# Designing a minibinder against an Rrf2 family transcriptional regulator

The site on this Rrf2 family transcriptional regulator from Chloroflexota posed a problem of mixed chemistry. Its helices presented hydrophobic side chains among several arginines, while nearby loops offered polar side chains and backbone groups. A binder had to cover the nonpolar surface without burying polar groups away from both water and partners.

All structures and outcomes described here were computed with a structure prediction model rather than measured, and real binding may differ.

Target sequence: MSLGGRATTRDTRLAVAVHILTLLAQQSEADPLTSERIAGSVNTNPVFIRRILGLLSRAGLVASQPGVGGGWRLRRDAASISLLDVYEAVGAGPLLALHHRMPNPDCLIGRNIQRTLLNYFGEAEAAFKDVLARQTIAQVLETAQEGELSSPA

Starting minibinder, 67 residues: SDYTDEDWAGFIQAMARGITSKELEELFDRLDALRDPDDRRRMSLIVQAMGAGMTDAQAQAFVAALQ

Computed backbone of the complex, before any changes:
Amino acid sequence: MSLGGRATTRDTRLAVAVHILTLLAQQSEADPLTSERIAGSVNTNPVFIRRILGLLSRAGLVASQPGVGGGWRLRRDAASISLLDVYEAVGAGPLLALHHRMPNPDCLIGRNIQRTLLNYFGEAEAAFKDVLARQTIAQVLETAQEGELSSPA
Amino acid sequence: SDYTDEDWAGFIQAMARGITSKELEELFDRLDALRDPDDRRRMSLIVQAMGAGMTDAQAQAFVAALQ
């Protein structure tokens, strides 16, 4: 059964990227993870996983290891990778969009509304980014592990 | 290569509709191979149309008719 049976499917890039990095952070004593094993945990298409890994690699967050026993690993300490770093690596556009076209400048509201909204949208986006900047992949891993310990056996 | 938010939405929606891994890889490769901005915009519209439920052939025909 597809979770995408609704009229629209939410952009999952950030969630998938954080999931990937959290898996890689968990493996400090294990072999590098293949994209196939990562896709199995995320429960999504491995081609999508490889493209997200490409974005993370370009941002310097992960590296691939070639050959037998190869796979993916973090390039930075999980405690040094903020959720904001991940958000920026996956290339999300502005959180809140303005009009596709310039409003009518002959109208007082039309000529002023975009600047007014930019002020409010800017404050909201700054707050959103500030929340992400305060959390790290190491903290996500720790919280996820605490949830497992709290679960009924 | 930079994918637009619309590209990502199209890929994600196509996955929700059951696009195969081979088909998805071909879409990414086709988009990655294009350098001309107009060609990339057309390919982006094809991806979006496939996310909306069109086959590749239908999406190509649809986008061609928009010109």
């Amino acid at each position: 059964m597809s979770l995408g049976g609704r009229a629209t499917t939410r952009d999952t890039r950030l969630a998938v990227a954080v999931h990937i990095l959290t898996l890689l952070a968990q493996q400090s004593e294990a072999d590098p993870l293949t994209s196939e094993r990562i896709a199995g945990s995320v429960n999504t298409n491995p081609v999508f996983i490889r493209r997200i890994l490409g974005l993370l690699s370009r941002a310097g967050l992960v590296a691939s290891q070639p050959g037998v026993g190869g796979g993916w690993r973090l390039r930075r300490d999980a405690a040094s990778i903020s959720l904001l770093d991940v958000y920026e690596a996956v290339g999300a556009g502005p959180l809140l969009a303005l009009h596709h076209r310039m409003p009518n400048p002959d109208c007082l509201i039309g000529r002023n509304i975009q600047r007014t909204l930019l002020n409010y949208f800017g404050e909201a986006e700054a707050a959103f980014k500030d929340v992400l900047a305060r959390q790290t992949i190491a903290q996500v891993l720790e919280t996820a592990q605490e949830g497992e310990l709290s679960s009924p056996a | 290569s930079d994918y637009t938010d619309e590209d990502w939405a199209g890929f994600i929606q196509a996955m929700a509709r059951g696009i195969t891994s081979k088909e998805l890889e071909e879409l990414f490769d086709r988009l990655d191979a294009l350098r001309d901005p107009d060609d990339r915009r057309r390919m982006s519209l094809i991806v979006q149309a496939m996310g909306a439920g069109m086959t590749d052939a239908q999406a190509q025909a649809f986008v061609a008719a928009l010109q």

In the binder's first helix, W8 lay against target R13, F48, I52 and L55, with binder I12 and M15 also meeting target F48. In its second helix, L24, E25 and F28 gathered around target V47, while D29 and D32 formed salt bridges with target R51. Each candidate was built from and compared with the reference, meaning the best design so far.

## Candidate 1: I12Y, M15L and L24F

Modeling suggested that, upon mutation to I12Y, M15L and L24F, the binder lost affinity for the target. In the reference, I12 had touched target T9, D11 and F48, M15 had met target N45 and F48, and L24 had met target N45 and V47. The candidate could not be placed reliably. Two new rings may have crowded the interface, but no single mutation could be blamed.

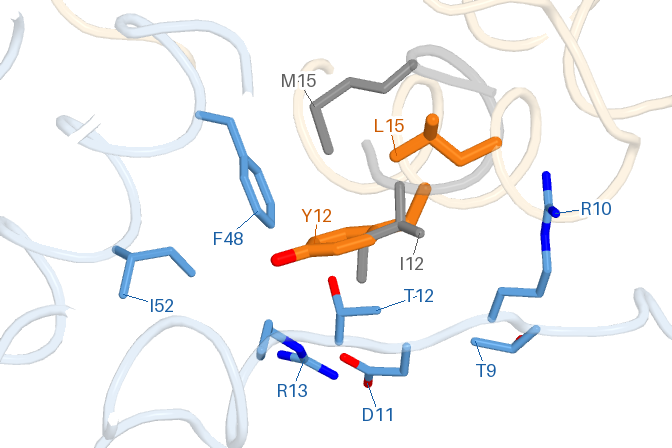
I12Y and M15L near target T9, D11 and F48, with old side chains in gray, new ones in orange and target residues in blue. These views use one predicted model apiece and draw its polar contacts as dashes; the text counts only contacts that most of the models share.

## Candidate 2: W8F, M15Q and S21D

Given W8F, M15Q and S21D, the binder was expected to bind about as well as before. The smaller F8 kept target R13 and F48 and reached T9, but gave up I52 and L55. Binder Q15 retained only target F48, and D21 preserved the serine's hydrogen bond to target N45.

The binder shifted, bringing its F11 and L24 onto target F48 and its E25 into a salt bridge with target R50. These gains may have offset the losses. The mutations were not carried forward.

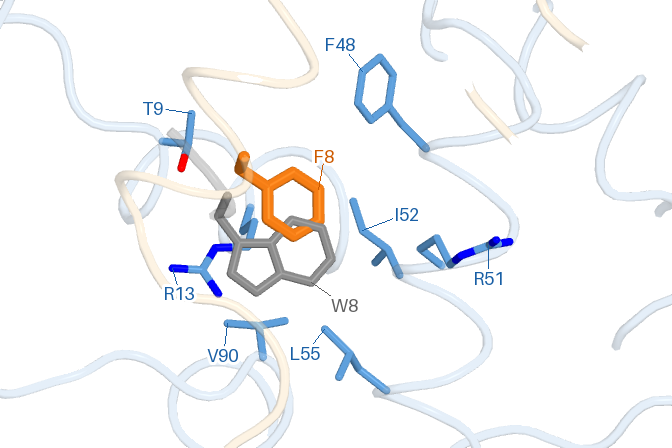
W8F among target R13, F48, I52 and L55.

## Candidate 3: S1K, W8Y and F28Y

With S1K, W8Y and F28Y, the binder was predicted to hold the target less firmly. Its terminal S1 had only grazed target R58, whereas W8 had covered the hydrophobic patch and F28 had rested on target V47 and R51. No dependable binding arrangement emerged. Burying tyrosine hydroxyls could have been costly, although this remained an inference.

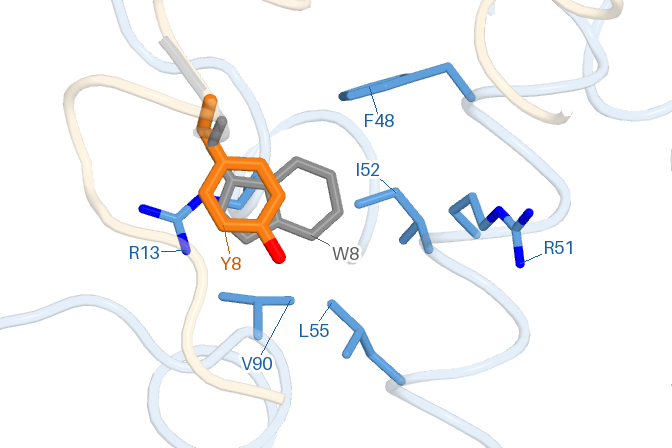
W8Y overlaid on the reference pose, near target R13, F48 and I52.

## Candidate 4: S1W and E25L

The variant with S1W and E25L was computed to lose affinity. Binder E25, in the second helix, had lain against target V47, so leucine might have seemed a natural match. The candidate's position was uncertain, however, and contacts could not show whether the lost carboxylate or the bulky terminus was responsible.

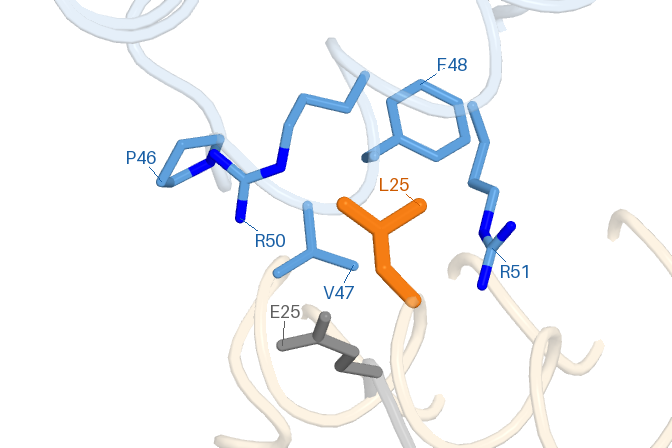
E25L overlaid on the reference pose, beside target V47, R50 and R51.

## Candidate 5: W8Y, Q13V and A16Y

Modeling suggested that W8Y, Q13V and A16Y together lowered affinity. All lay in the binder's first helix, where Q13 had brushed target T9 and A16 had no lasting partner. Only W8 had made substantial contacts, which made its replacement a plausible cause, but there was no trustworthy structure to confirm this.

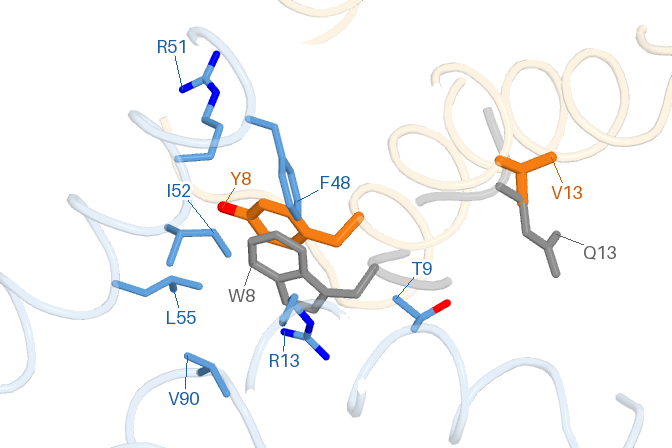
W8Y and Q13V near target T9, R13 and F48.

## Candidate 6: A16L

Given A16L alone, the binder was expected to bind worse. The alanine had made no steady contact with the target, and the leucine variant had no well-defined placement, so contacts did not explain the result. The starting design remained the reference.

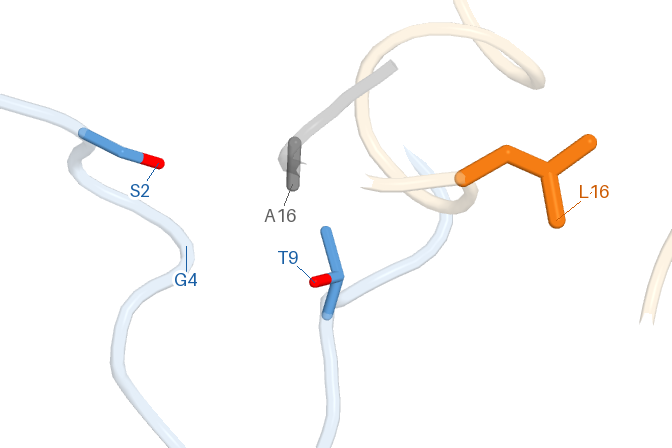
A16L overlaid on the reference pose, with target S2, G4 and T9.

## Candidate 7: W8A, I12D and F28Q

With W8A, I12D and F28Q, the binder's predicted hold on the target weakened. These mutations removed hydrophobic side chains that had covered target V47, F48 and I52, and the complex could no longer be modeled with confidence. Lost nonpolar burial was a likely explanation, though the three effects could not be separated.

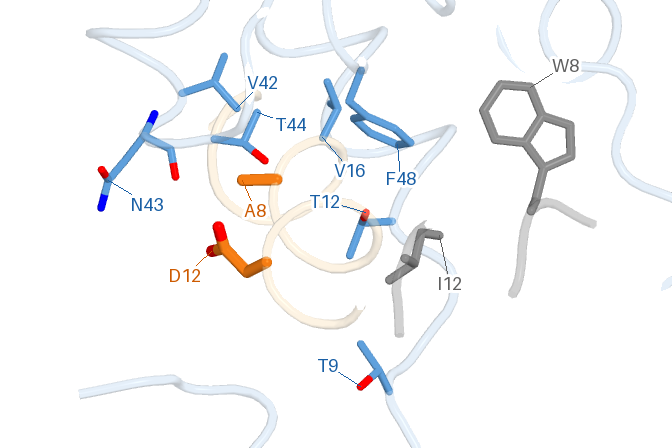
W8A and I12D with target T9, T12 and F48.

## Candidate 8: I12T and A16H

The variant with I12T and A16H was predicted to gain affinity. Where isoleucine had pressed against target T9, D11 and F48, the smaller threonine only skimmed target residues T9 through T12. Binder H16 found no steady partner, while L24 gained contact with target F48.

A polar side chain at binder position 12 may have suited this polar edge of the site, but neither mutation was tested alone. Both entered the new reference.

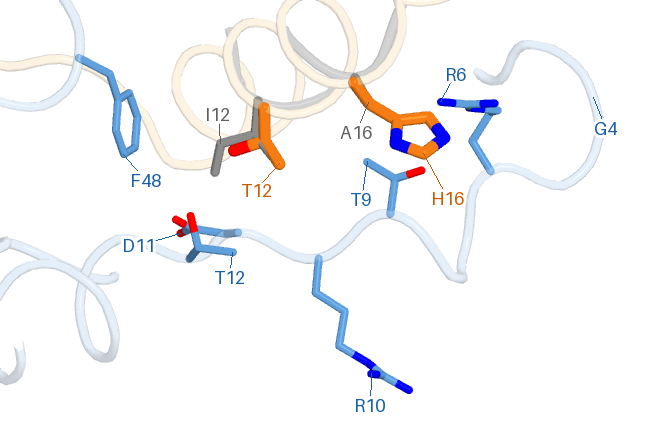
I12T and A16H near target T9, R10, D11 and T12.

## Candidate 9: S1W

Modeling suggested that the binder lost affinity upon S1W. Neither serine nor tryptophan at this terminal position made a persistent contact with the target, leaving the loss unexplained by the interface. Serine was kept.

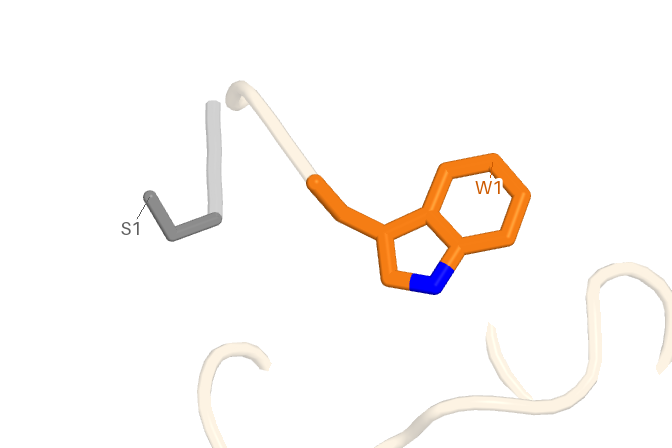
S1W with the earlier binder overlaid on the new pose and no target residue close enough to draw.

## Candidate 10: M15Y

Given M15Y, the binder was expected to bind better. Tyrosine preserved methionine's packing against target N45 and F48 and added a hydrogen bond to that asparagine. It probably suited this spot because it combined a ring for the aromatic neighbor with a hydroxyl for the polar one.

Elsewhere, binder Y3 traded a hydrogen bond to target R51 for a backbone hydrogen bond to target R13, and took over target L55 from W8. Binder F11 reached target F48, while L24 left target N45. M15Y was carried forward.

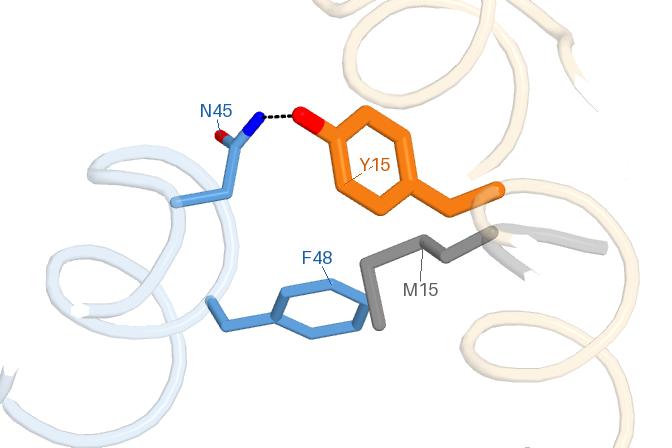
M15Y beside target N45 and F48, with the earlier binder overlaid on the new pose.

## Candidate 11: D5R

With D5R, the binder was predicted to hold the target more firmly. The aspartate, early in the first helix, had formed a salt bridge with target R13 and a hydrogen bond to the backbone of target G93, but sat near the like charge of target D11. Arginine instead lay against target D11 and A92 and hydrogen bonded to the backbone of target A92, G93 and P94. Binder Q13 also gained a hydrogen bond to target T9.

Relief of repulsion, together with a long side chain able to donate to backbone carbonyls, apparently outweighed the lost salt bridge. D5R joined the reference.

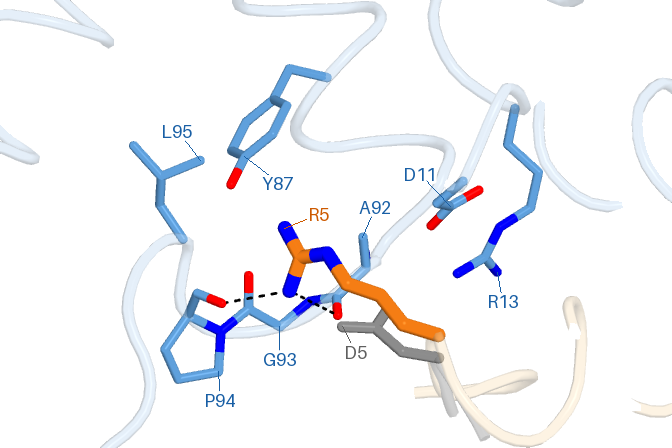
D5R among target D11, R13, A92, G93 and P94.

## Candidate 12: D2L, T12E and T20S

The variant with D2L, T12E and T20S was computed to gain affinity. In the binder's opening loop, L2 stayed against target L55 but gave up the aspartate's salt bridge with target R58. Binder E12 hydrogen bonded to target T12 and leaned on target F48, which threonine had scarcely reached. Binder loop position 20 remained without a steady contact, and Q13 lost its hydrogen bond to target T9.

Glutamate may have helped by pairing a nonpolar stem with a polar tip, although its contribution was not isolated. All three mutations were retained.

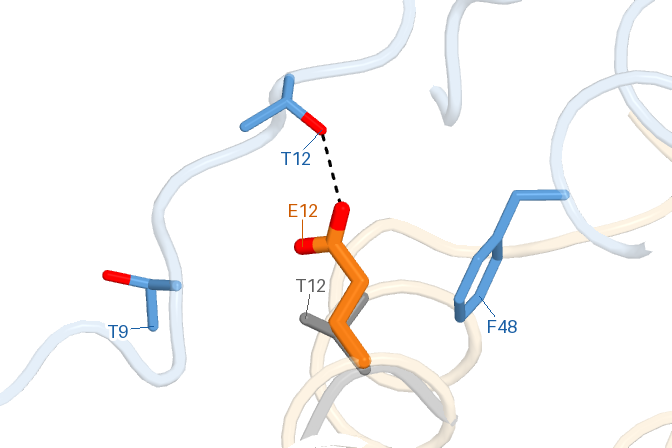
Binder mutation T12E near target T9, T12 and F48.

## Candidate 13: F11Y

Modeling suggested that F11Y cost the binder affinity. Both rings at this first-helix position rested on target F48, so the contacts did not distinguish them. The hydroxyl may have been partly shielded from water without gaining a partner. Phenylalanine stayed.

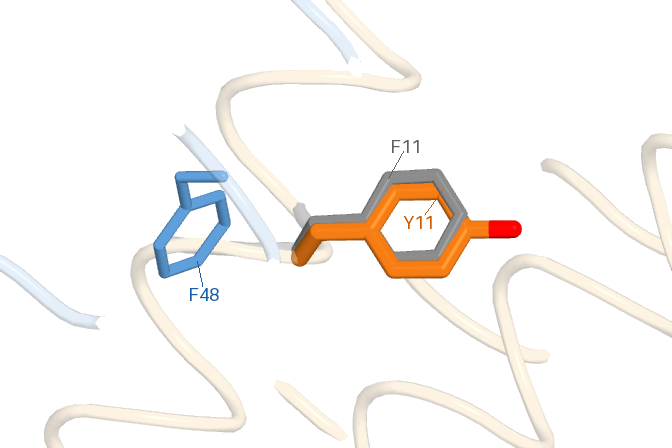
F11Y beside target F48.

## Candidate 14: Y3A, E25D and D29W

Given Y3A, E25D and D29W, the binder was expected to bind far worse. Its Y3 had covered target R51 and L55, while E25 and D29 had formed salt bridges with target R50 and R51, respectively. No reliable placement was found. Removing a ring, shortening one acid and replacing another probably weakened several interactions around these arginines at once.

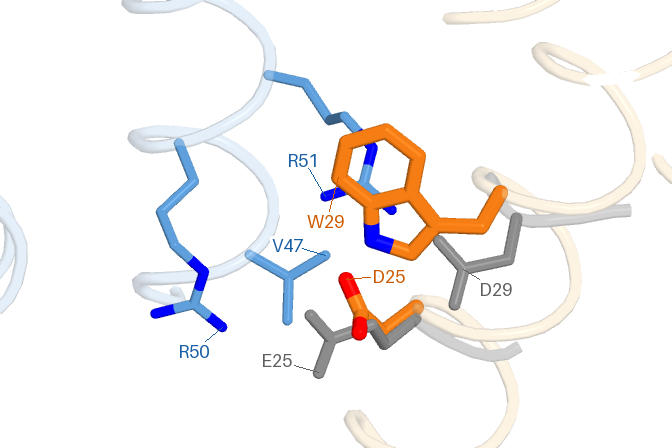
E25D and D29W overlaid on the reference pose, near target V47, R50 and R51.

## Candidate 15: F11M and Y15R

With F11M and Y15R, the binder was predicted to hold the target less firmly. Both new side chains still touched target F48, but binder position 15 lost its packing and hydrogen bond with target N45. This agreed with the earlier benefit of tyrosine there, although losing the F11 ring could also have contributed.

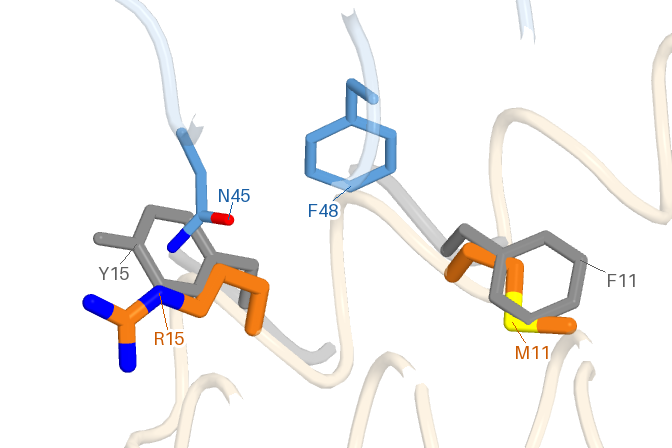
Y15R and F11M beside target N45 and F48.

## Candidate 16: Y3F and E12Q

The variant with Y3F and E12Q was computed to suffer a large loss of affinity. Binder F3 kept the backbone hydrogen bond to target R13 and contact with R51, but met target I52 instead of L55. Binder Q12 stayed on target F48 without bonding to target T12, which now bonded to binder W8.

Binder S1 also lost a hydrogen bond to the backbone of target G91, L2 left target L55, and R5 no longer rested on target A92. Two conservative mutations thus seemed to loosen the binder's N-terminal segment, with neither identifiable as the cause.

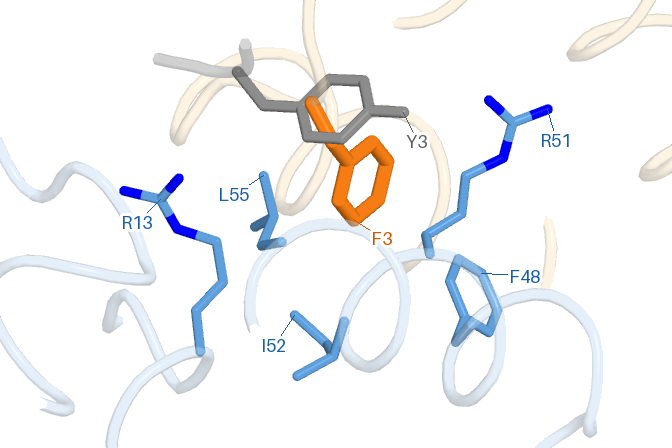
Y3F among target R13, R51, I52 and L55.

## Candidate 17: W8Y, F11I and D32L

Modeling suggested that affinity fell sharply upon W8Y, F11I and D32L. In the reference, W8 had contacted target R13, F48, R51 and I52, F11 had met target F48, and D32 had paired with target R51. The candidate's placement was unreliable, but reduced aromatic surface and a missing salt bridge offered a plausible explanation.

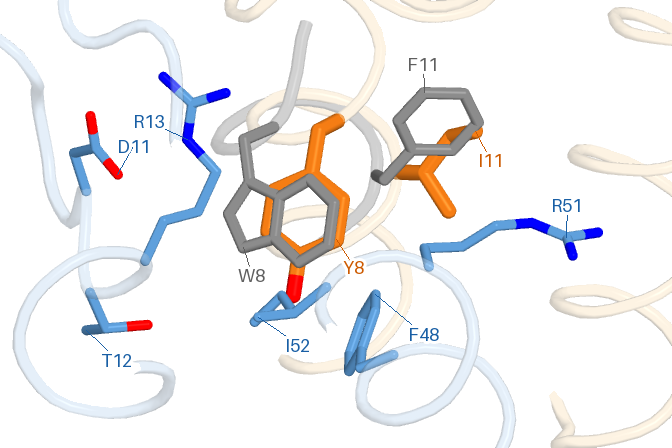
W8Y and F11I near target R13, F48, R51 and I52.

## The final design

Candidate 12 was the best overall and was predicted to bind far better than the starting design, with a confidently modeled interface. It carried D2L, D5R, I12E (by way of threonine), M15Y, A16H and T20S.

Final sequence: SLYTREDWAGFEQAYHRGISSKELEELFDRLDALRDPDDRRRMSLIVQAMGAGMTDAQAQAFVAALQ

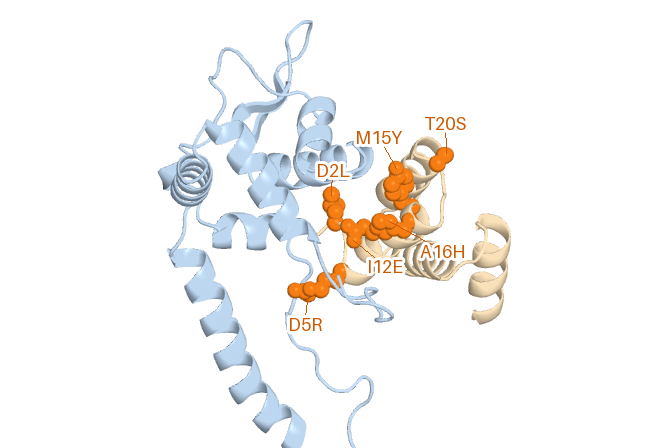
The final complex, with the target in pale blue, the binder in pale orange and side chains that differ from the start as orange spheres.

## What the predictions favored

The predictions favored nonpolar cover for target V47, F48, I52 and L55, supplied by binder Y3, W8, F11, L24 and F28. Beside this core, the binder's acidic E25, D29 and D32 paired with target R50 and R51, and its S21 bonded to target N45.

The clearest gains came from single mutations: tyrosine at binder position 15, spanning target N45 and F48, and arginine at position 5, reaching the backbone around target G93. Glutamate at binder position 12 also appeared suitable, though only in combination with other changes.

The predictions disfavored tryptophan at binder position 1, tyrosine at 11 and leucine at 16, each tested alone. Combined mutations gave less direct grounds for avoiding replacement of binder Y3, F28 or the second helix's interface acids, and for avoiding tyrosine or alanine in place of W8.